# Designing an antibody Fv against phosphoribosylglycinamide formyltransferase

Target, bacterial phosphoribosylglycinamide formyltransferase (residues unprefixed): MDPLEPLRAICLALPEVEERLSHGEPAWFVRGRRTFVMYADHHHDDRVACWCAAPPGAQGEMVAAEPDRFFRPPYVGHRGWLGVYLDVPVDWAEVRAVVREAYRTVAPKSLVARLEG

Starting Fv (heavy chain H:, light chain L:, each numbered sequentially): VH: QVQLVQSGAEVKKPGSSVKVSCKASGGSFSKNDYSWVRQAPGQGLEWMGGIITIFDITNYAQKFQGRVTITADESTSTAYMELSSLRSEDTAVYYCARESGVLNSATNEYGLVMDIWGQGTTVTVSS VL: QSALTQPASVSASPGQSITISCTGTSSDIGYGNFVSWYQQHPGKAPKLLIFDVSKRPSGVSHRFSGSKSGNTASLTISGLQAEDEADYYCASYTDDGKYVFGTGTKVTVL

Modelled complex:
Amino acid sequence: MDPLEPLRAICLALPEVEERLSHGEPAWFVRGRRTFVMYADHHHDDRVACWCAAPPGAQGEMVAAEPDRFFRPPYVGHRGWLGVYLDVPVDWAEVRAVVREAYRTVAPKSLVARLEG
Amino acid sequence: QVQLVQSGAEVKKPGSSVKVSCKASGGSFSKNDYSWVRQAPGQGLEWMGGIITIFDITNYAQKFQGRVTITADESTSTAYMELSSLRSEDTAVYYCARESGVLNSATNEYGLVMDIWGQGTTVTVSS
Amino acid sequence: QSALTQPASVSASPGQSITISCTGTSSDIGYGNFVSWYQQHPGKAPKLLIFDVSKRPSGVSHRFSGSKSGNTASLTISGLQAEDEADYYCASYTDDGKYVFGTGTKVTVL
């Protein structure tokens, strides 16, 4: 199954999210300004993944707990972003939670309030 | 079989800018990221910065922060490096290189390495 | 970020082995296993020789081997040949998402 479609649906269900396609690789933005999820299909390797913004400490905890499913991505990993492998069996409820936390990390408080209300 | 072909040599005056191009062929441009490395005459290699092409995300070496701009144009499959406020010590050969991700499986962290290099572009800064 | 420290030159006769050291800090060589080595012949672009501390790309001779301990990496060239005469640079990805080269070592085959 192509993991892009379920991921896209999860991202676009969030308030005021826009998708931009750059050379076939989508990324999702809050109000067209702040990216919070990037799709990485065979980027640098033979893997399919997404890179997600994350709150402080989450990257370290998740990578240590489940290294077969999570990783520290290049370029933005030092900023705490979380890599999520999508070419293994995917728990989509968990991915939805990760994406929701990415949204909370970058979105204005007014939009976060709509998400919770 | 990715190949990187750079623009030709340039002679520049101090205070001006130079923009070097790096055209990629033989692969998907957006699936690859690019670094820029320079080498002054008789000196070693010096990393200037790199770009994630599909997201236009850049990292620059501290030394060049504020003077270097790295960009990419998918429509022409070309990466660019522009260096401003040129000085004589900026005389060098400028290389572009394809970045490749390297996984540390013990820590699940990615780093990078430069596995394919362009031929180099000589920039001479003189009055 | 300061360049990684390498000896300026090393020389040996054909058939001998040499080792080139590369010393950095906990933020580069000591961070992860992201050490690489590049070979550069005069007038040519660098060529990737070793990555991930000790791995060789396809087509690179097994005479080249790499290792690391703490903040110091090493490249060993065994069975030295005339074509190994070149400049060699270590490099490392850093803990702040950047990249740093060593000062370079000229290898001379006597």
């Amino acid at each position: 199954m192509d993991p892009l479609e379920p991921l896209r649906a999860i991202c676009l269900a969030l308030p005021e999210v826009e998708e931009r396609l750059s050379h076939g690789e989508p990324a999702w933005f809050v109000r067209g300004r702040r990216t919070f999820v990037m799709y990485a299909d065979h980027h640098h390797d033979d893997r399919v993944a997404c890179w997600c913004a994350a709150p402080p400490g989450a990257q370290g905890e998740m990578v240590a707990a489940e290294p077969d499913r999570f990783f520290r991505p290049p370029y933005v990993g030092h900023r705490g972003w979380l890599g999520v492998y999508l070419d293994v069996p995917v728990d989509w409820a968990e991915v939805r939670a990760v994406v929701r936390e990415a949204y909370r990390t970058v979105a204005p408080k007014s939009l976060v309030a709509r998400l919770e209300g | 079989q990715v190949q990187l072909v750079q623009s030709g040599a340039e002679v520049k005056k101090p205070g001006s800018s130079v923009k070097v191009s790096c055209k990629a062929s033989g692969g998907s441009f957006s699936k690859n990221d690019y670094s820029w490395v320079r080498q002054a005459p008789g000196q070693g290699l010096e990393w200037m910065g790199g770009i994630i092409t599909i997201f236009d995300i850049t990292n620059y070496a501290q030394k060049f922060q504020g003077r270097v701009t790295i960009t990419a144009d998918e429509s022409t499959s070309t990466a660019y490096m522009e260096l401003s406020s040129l000085r004589s010590e900026d005389t060098a050969v400028y290389y572009c290189a394809r970045e490749s991700g390297v996984l540390n499986s013990a820590t699940n962290e990615y780093g990078l390495v430069m596995d394919i290099w362009g031929q180099g572009t000589t920039v001479t800064v003189s009055s | 970020q300061s360049a990684l420290t390498q000896p300026a030159s090393v020389s040996a006769s054909p058939g001998q082995s040499i080792t080139i050291s590369c010393t950095g800090t906990s933020s580069d060589i000591g961070y992860g296993n992201f050490v690489s080595w590049y070979q550069q012949h005069p007038g040519k672009a660098p060529k990737l020789l070793i990555f991930d501390v000790s791995k060789r790309p396809s087509g690179v001779s097994h005479r080249f081997s790499g290792s690391k301990s703490g903040n110091t990496a090493s490249l060993t060239i065994s069975g030295l040949q005339a074509e190994d005469e070149a400049d060699y640079y270590c490099a490392s990805y850093t803990d702040d998402g950047k990249y740093v080269f060593g000062t370079g070592t000229k290898v001379t085959v006597l």

Every structure and binding verdict here comes from computation, not experiment.

## Step 1

Q: What happens with methionine in place of L:Tyr31, in CDR-L1?

A: The variant is predicted to bind far more weakly. The tyrosine only grazes target Arg72, yet with methionine no reliable pose emerges. So faint a contact does not explain the loss. The parent sequence stays.

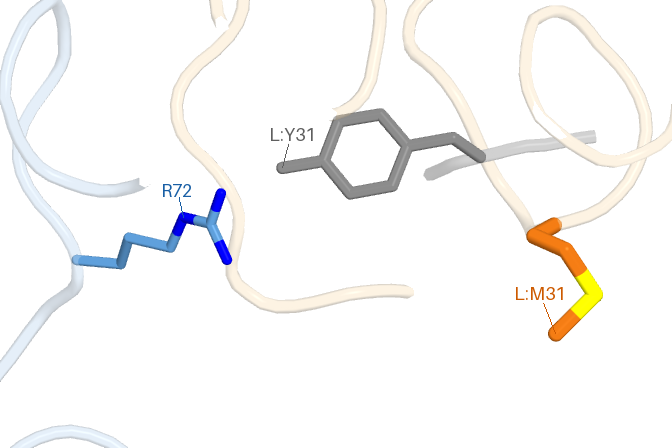
Methionine in place of L:Tyr31 near Arg72, laid onto the earlier pose, with the old side chain gray, the new orange and target residues blue. Each close-up shows one of several predicted models, with close polar atoms joined by dashes; the description keeps to bonds found in a majority of the models.

## Step 2

Q: And leucine in place of L:Gly97, in CDR-L3?

A: This is predicted to be very damaging and is dropped. The glycine just brushes target His78, and the leucine variant cannot be placed with confidence. The loop may need glycine's flexibility or lack room for a side chain.

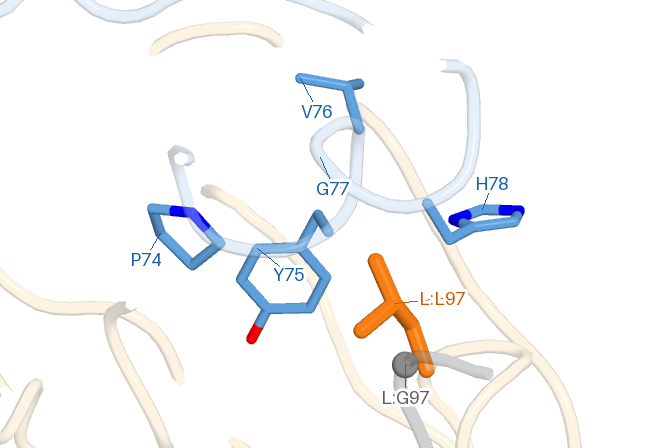
Leucine in place of L:Gly97, with target residues Pro74 to His78.

## Step 3

Q: How does methionine in place of H:Ile52, in CDR-H2, fare?

A: It is expected to make a stronger binder and joins the parent sequence. Methionine keeps isoleucine's packing against target Trp51 and Tyr75 and also reaches His43. Nearby, the H:Ile51 backbone gains a hydrogen bond to Tyr75, and H:Phe55 gains packing against Ser22 and Glu25. A longer, unbranched side chain probably fits better among these aromatic rings.

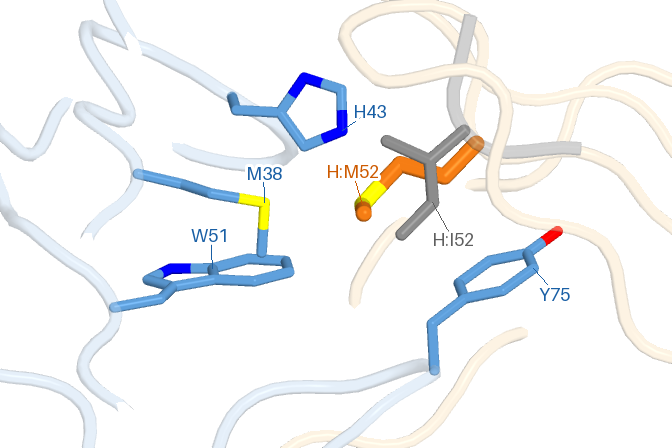
Methionine in place of H:Ile52, with target Met38, His43, Trp51 and Tyr75.

## Step 4

Q: What about leucine in place of H:Asn108, in CDR-H3?

A: A much weaker binder is expected, so asparagine stays. It hydrogen-bonds to the backbone of target Pro67 and Phe70, lies against Pro67 and Phe71, and pairs backbone to backbone with Arg72. Leucine gives no dependable pose. Its nonpolar bulk may sit badly against polar backbone groups.

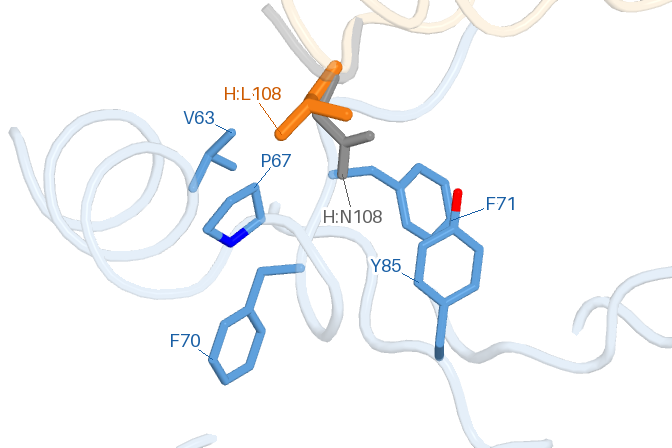
Leucine in place of H:Asn108, with target Val63, Pro67, Phe70, Phe71 and Tyr85.

## Step 5

Q: What follows from leucine in place of H:Met52, serine in place of H:Thr107, tyrosine in place of H:Asn108 and histidine in place of L:Tyr93?

A: The set is inferior by the score and is discarded. H:Leu52 keeps methionine's partners, while H:Ser107 loses a faint touch on target Val63. H:Tyr108 rests on Val63 and Pro67 and still pairs with Arg72, but lacks asparagine's other hydrogen bonds.

In CDR-L3, histidine loses tyrosine's hydrogen bond to the Tyr75 backbone. The bonds from H:Asn59 to Tyr75 and L:Asp95 to Arg72 also go, although H:Glu109 gains a salt bridge to Arg72. No single mutation can be blamed.

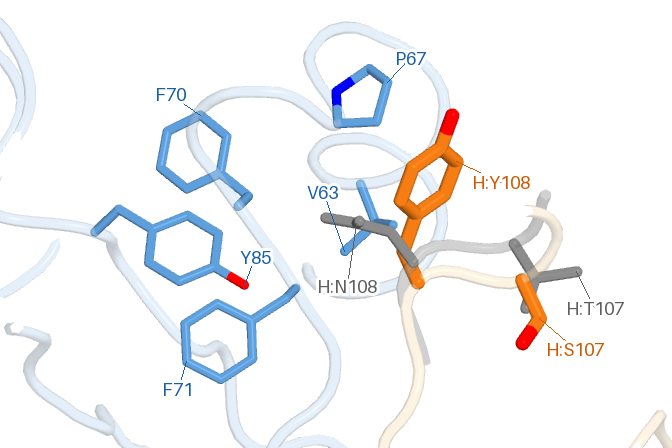
Tyrosine in place of H:Asn108 and serine in place of H:Thr107, with target Val63, Pro67, Phe70, Phe71 and Tyr85.

## Step 6

Q: What does alanine in place of H:Gly101, in CDR-H3, do?

A: It is predicted to be tolerated, with no clear gain, and the parent sequence is unchanged. Glycine's backbone hydrogen bond to target His44 gives way to packing against the same residue, apparently an even trade.

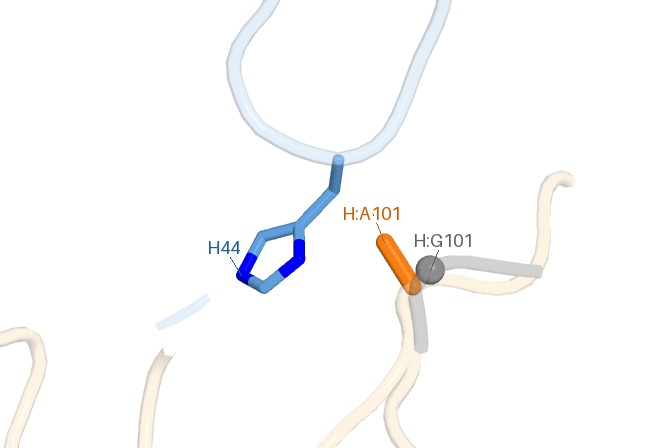
Alanine in place of H:Gly101, with target His44.

## Step 7

Q: How does leucine in place of L:Gly97 fare now that H:Met52 is present?

A: It is again expected to hurt badly and is rejected. A marginal contact with target His78 once more gives way to an uncertain pose, supporting the idea that this loop needs glycine.

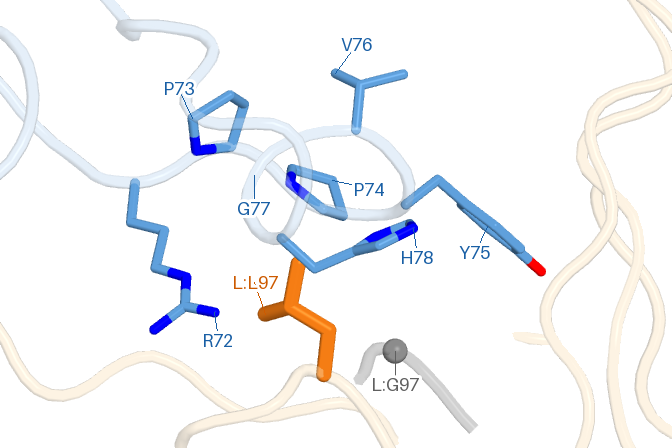
Leucine in place of L:Gly97, with target residues Arg72 to His78.

## Step 8

Q: What comes of phenylalanine in place of H:Met52, tyrosine in place of H:Ile54, leucine in place of H:Phe55 and leucine in place of H:Gly101?

A: Together they are predicted to bind more weakly and are not kept. H:Phe52 adds target Met38 to its partners. H:Tyr54 hydrogen-bonds to the Glu25 and Pro26 backbone but loses His23 and His43. H:Leu55 shifts from Ser22 and Glu25 toward Phe29 and Thr35. H:Leu101 trades a backbone bond for packing against His44, Pro74 and Tyr75.

Elsewhere, H:Asp33 gains a bond to Tyr75, but H:Ile51 loses its own and H:Ile57 leaves Met38. The added bulk may displace a well-fitted CDR-H2.

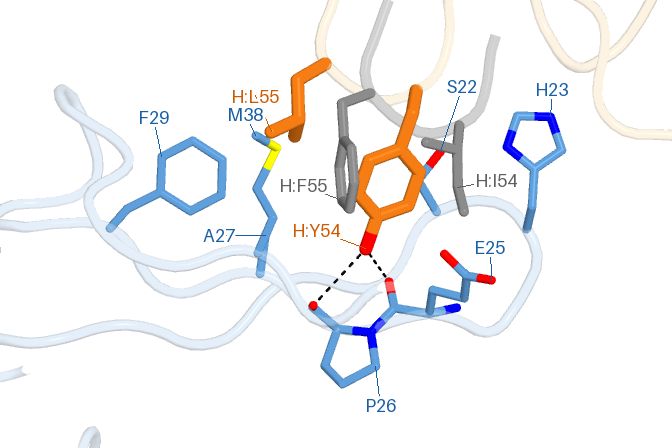
Tyrosine in place of H:Ile54 and leucine in place of H:Phe55, with target residues including Ser22, Glu25, Phe29 and Met38.

## Step 9

Q: Consider arginine in place of H:Lys31, tryptophan in place of H:Tyr34, phenylalanine in place of H:Ile54 and proline in place of H:Gly101. What is the result?

A: This variant is expected to be a weaker binder, so the parent sequence stands. In CDR-H1, arginine keeps the salt bridge to target Glu25 but loses the bond to the Asp41 backbone, and tryptophan loses a light touch on Tyr75. H:Phe54 leaves His43, while H:Pro101 packs against His44, Pro74 and Tyr75 without glycine's backbone bond.

H:Asp33 also gives up its His43 bond and His44 packing, gaining a bond to Tyr75 as H:Ile51 loses one. A looser hold on this histidine pair may contribute.

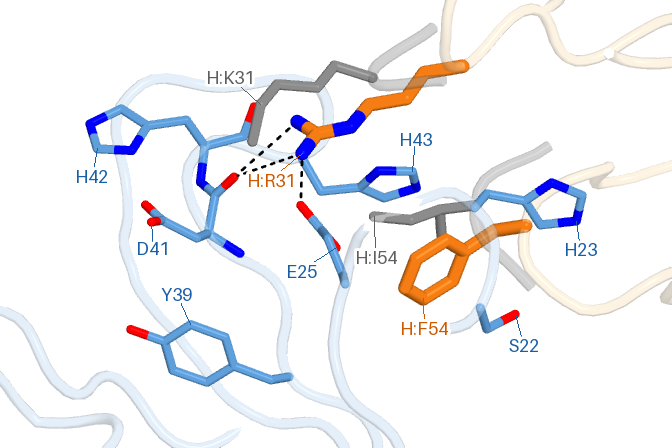
Phenylalanine in place of H:Ile54 and arginine in place of H:Lys31, with target residues including Ser22, Glu25, Asp41 and His43.

## Step 10

Q: What is the effect of glutamine in place of L:Tyr93 alone?

A: It is predicted to be damaging, and tyrosine stays. The hydrogen bond to the target's Tyr75 backbone disappears, along with those from H:Asn59 to Tyr75 and L:Asp95 to Arg72. The same bonds vanish in step 5, suggesting that tyrosine's long, rigid side chain supports a network that shorter polar residues cannot.

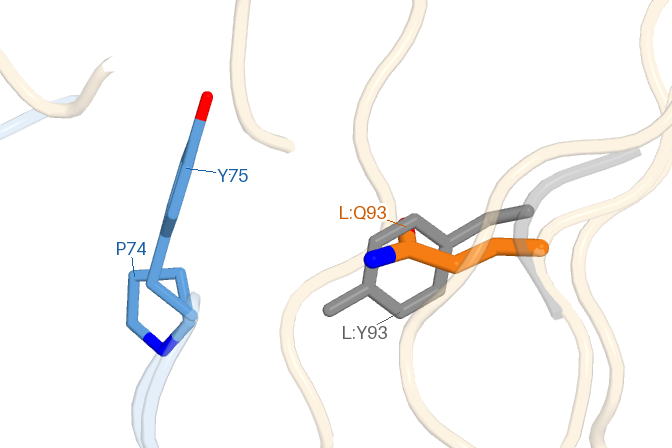
Glutamine in place of L:Tyr93, with target Pro74 and Tyr75.

## Step 11

Q: What if glutamine in place of L:Tyr93 comes with leucine in place of H:Ile54, lysine in place of H:Glu109 and glutamate in place of H:Leu112?

A: The combination is inferior by the score and is set aside. The bonds lost in step 10 are missing again, which may suffice to explain it. H:Leu54 keeps most contacts but drops the backbone bond to target His23. H:Lys109 brings positive charge beside Arg72, a likely repulsion. H:Glu112 hydrogen-bonds to His44 but gives up packing against it and Pro74.

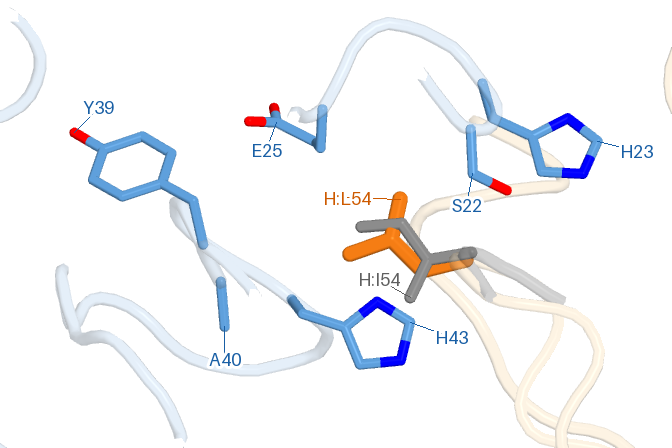
Leucine in place of H:Ile54, with target residues including Ser22, His23, Glu25 and His43.

## Step 12

Q: How about aspartate in place of H:Ile51, valine in place of H:Glu99, serine in place of H:Gly101 and glutamine in place of H:Leu112?

A: Far weaker binding is predicted, and none is adopted. H:Asp51 and H:Val99 both lose hydrogen bonds to target Tyr75. H:Ser101 still bonds to His44, but H:Gln112 retains only Tyr75 from leucine's packing against His44, Pro74 and Tyr75.

Gains elsewhere, including a salt bridge from H:Glu109 to Arg72, do not compensate. A weakened grip around Tyr75 is a plausible cause, though the mutations cannot be separated.

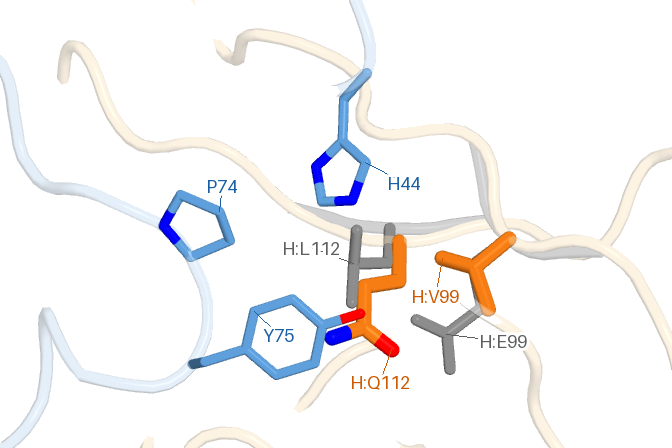
Glutamine in place of H:Leu112 and valine in place of H:Glu99, with target His44, Pro74 and Tyr75.

## Step 13

Q: What happens with valine in place of H:Ile54, alanine in place of H:Gly101, glycine in place of H:Asn108 and valine in place of H:Glu109?

A: The variant is predicted to bind more tightly, and all four mutations enter the parent sequence. H:Val54 loses the backbone bond to target His23 but keeps the one to Ser22 and its packing against Glu25 and His43. H:Ala101 rests on His44, and H:Val109 lies against Arg72 as glutamate does.

H:Gly108 retains only the backbone pairing with Arg72, so asparagine's side-chain contacts are dispensable here. The contacts do not explain the gain. Smaller residues may let the loops settle more easily, but none earns individual credit.

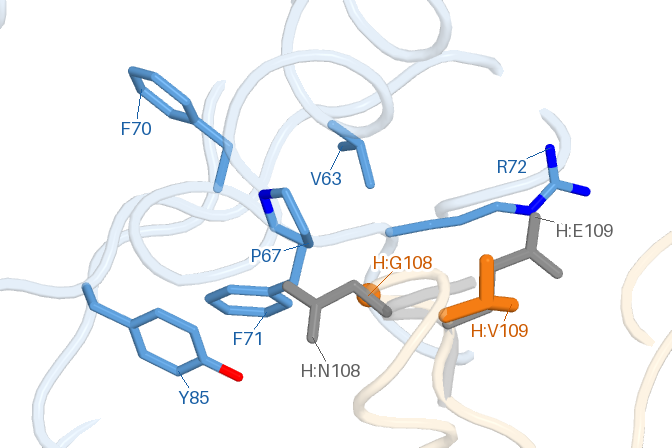
Glycine in place of H:Asn108 and valine in place of H:Glu109, with target residues including Pro67, Phe70, Phe71 and Arg72.

## Step 14

Q: What does alanine in place of L:Pro57, in CDR-L2, change?

A: Predicted binding is essentially level, and proline stays. Neither residue makes lasting contact with the target, which probably explains the indifference.

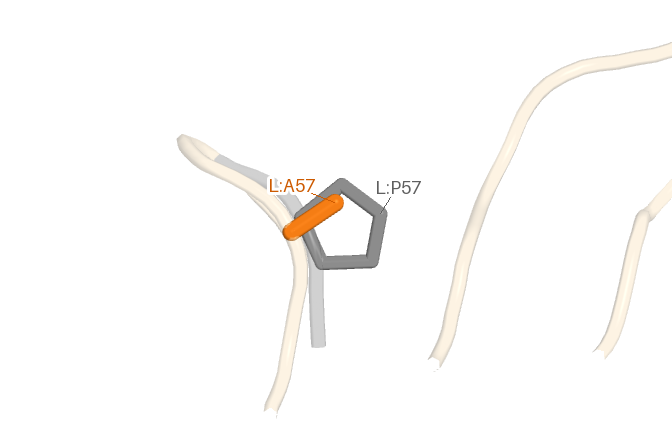
Alanine in place of L:Pro57, with no target residue close enough to draw.

## Step 15

Q: And phenylalanine in place of L:Tyr31?

A: It is predicted to be tolerated, without advantage, so tyrosine remains. In this parent sequence tyrosine hydrogen-bonds to target Arg72, whereas phenylalanine packs against it. Alongside methionine's result in step 1, on an earlier parent, this suggests that the ring matters more than the hydroxyl.

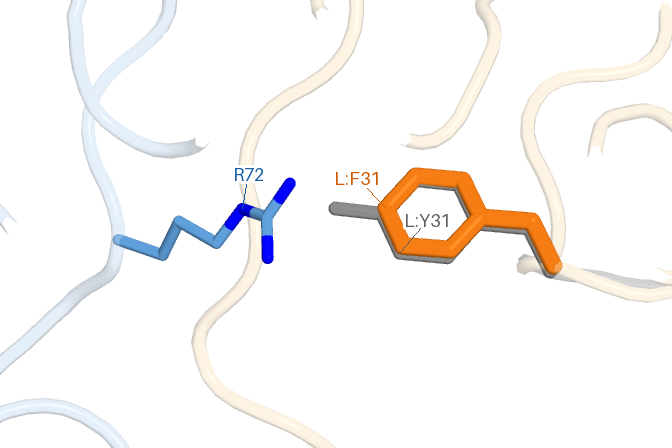
Phenylalanine in place of L:Tyr31, with target Arg72.

## What the target wants

The best design comes from step 13 and is predicted to bind far more tightly than the start: VH: QVQLVQSGAEVKKPGSSVKVSCKASGGSFSKNDYSWVRQAPGQGLEWMGGIMTVFDITNYAQKFQGRVTITADESTSTAYMELSSLRSEDTAVYYCARESAVLNSATGVYGLVMDIWGQGTTVTVSS VL: QSALTQPASVSASPGQSITISCTGTSSDIGYGNFVSWYQQHPGKAPKLLIFDVSKRPSGVSHRFSGSKSGNTASLTISGLQAEDEADYYCASYTDDGKYVFGTGTKVTVL

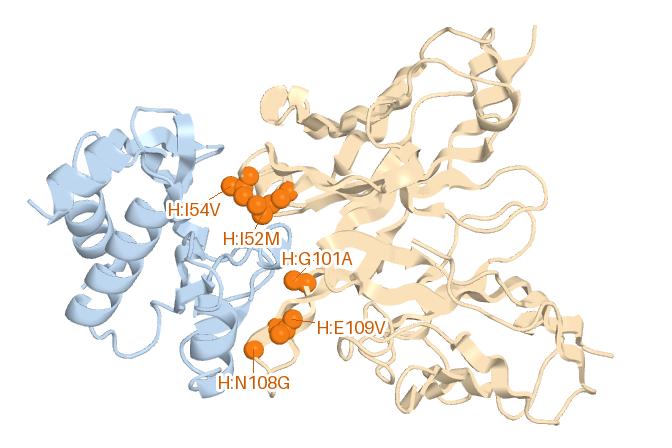
The final complex, with the target pale blue, the binder pale orange and side chains that differ from the start as orange spheres.

The predictions favor enclosing target Tyr75, with hydrogen bonds from H:Glu99, H:Asn59, L:Tyr93 and the H:Ile51 backbone, and nonpolar packing from H:Met52, H:Ile57 and H:Leu112. Near target His43, His44 and Glu25, they favor polar H:Asp33, positive H:Lys31, compact H:Val54 and H:Ala101, and aromatic H:Phe55.

Target Arg72 pairs with the backbone of H:Gly108 and H:Tyr110, whose side chain also hydrogen-bonds to Asp45 and Tyr85. H:Val109 and an aromatic ring at L:31 flank that arginine.

The predictions argue against leucine at L:97 or H:108, methionine at L:31 and shorter polar replacements for L:Tyr93. Less certainly, since these appear only in combinations, they disfavor aromatics at H:54, large residues at H:101, positive charge at H:109 and polar residues at H:112.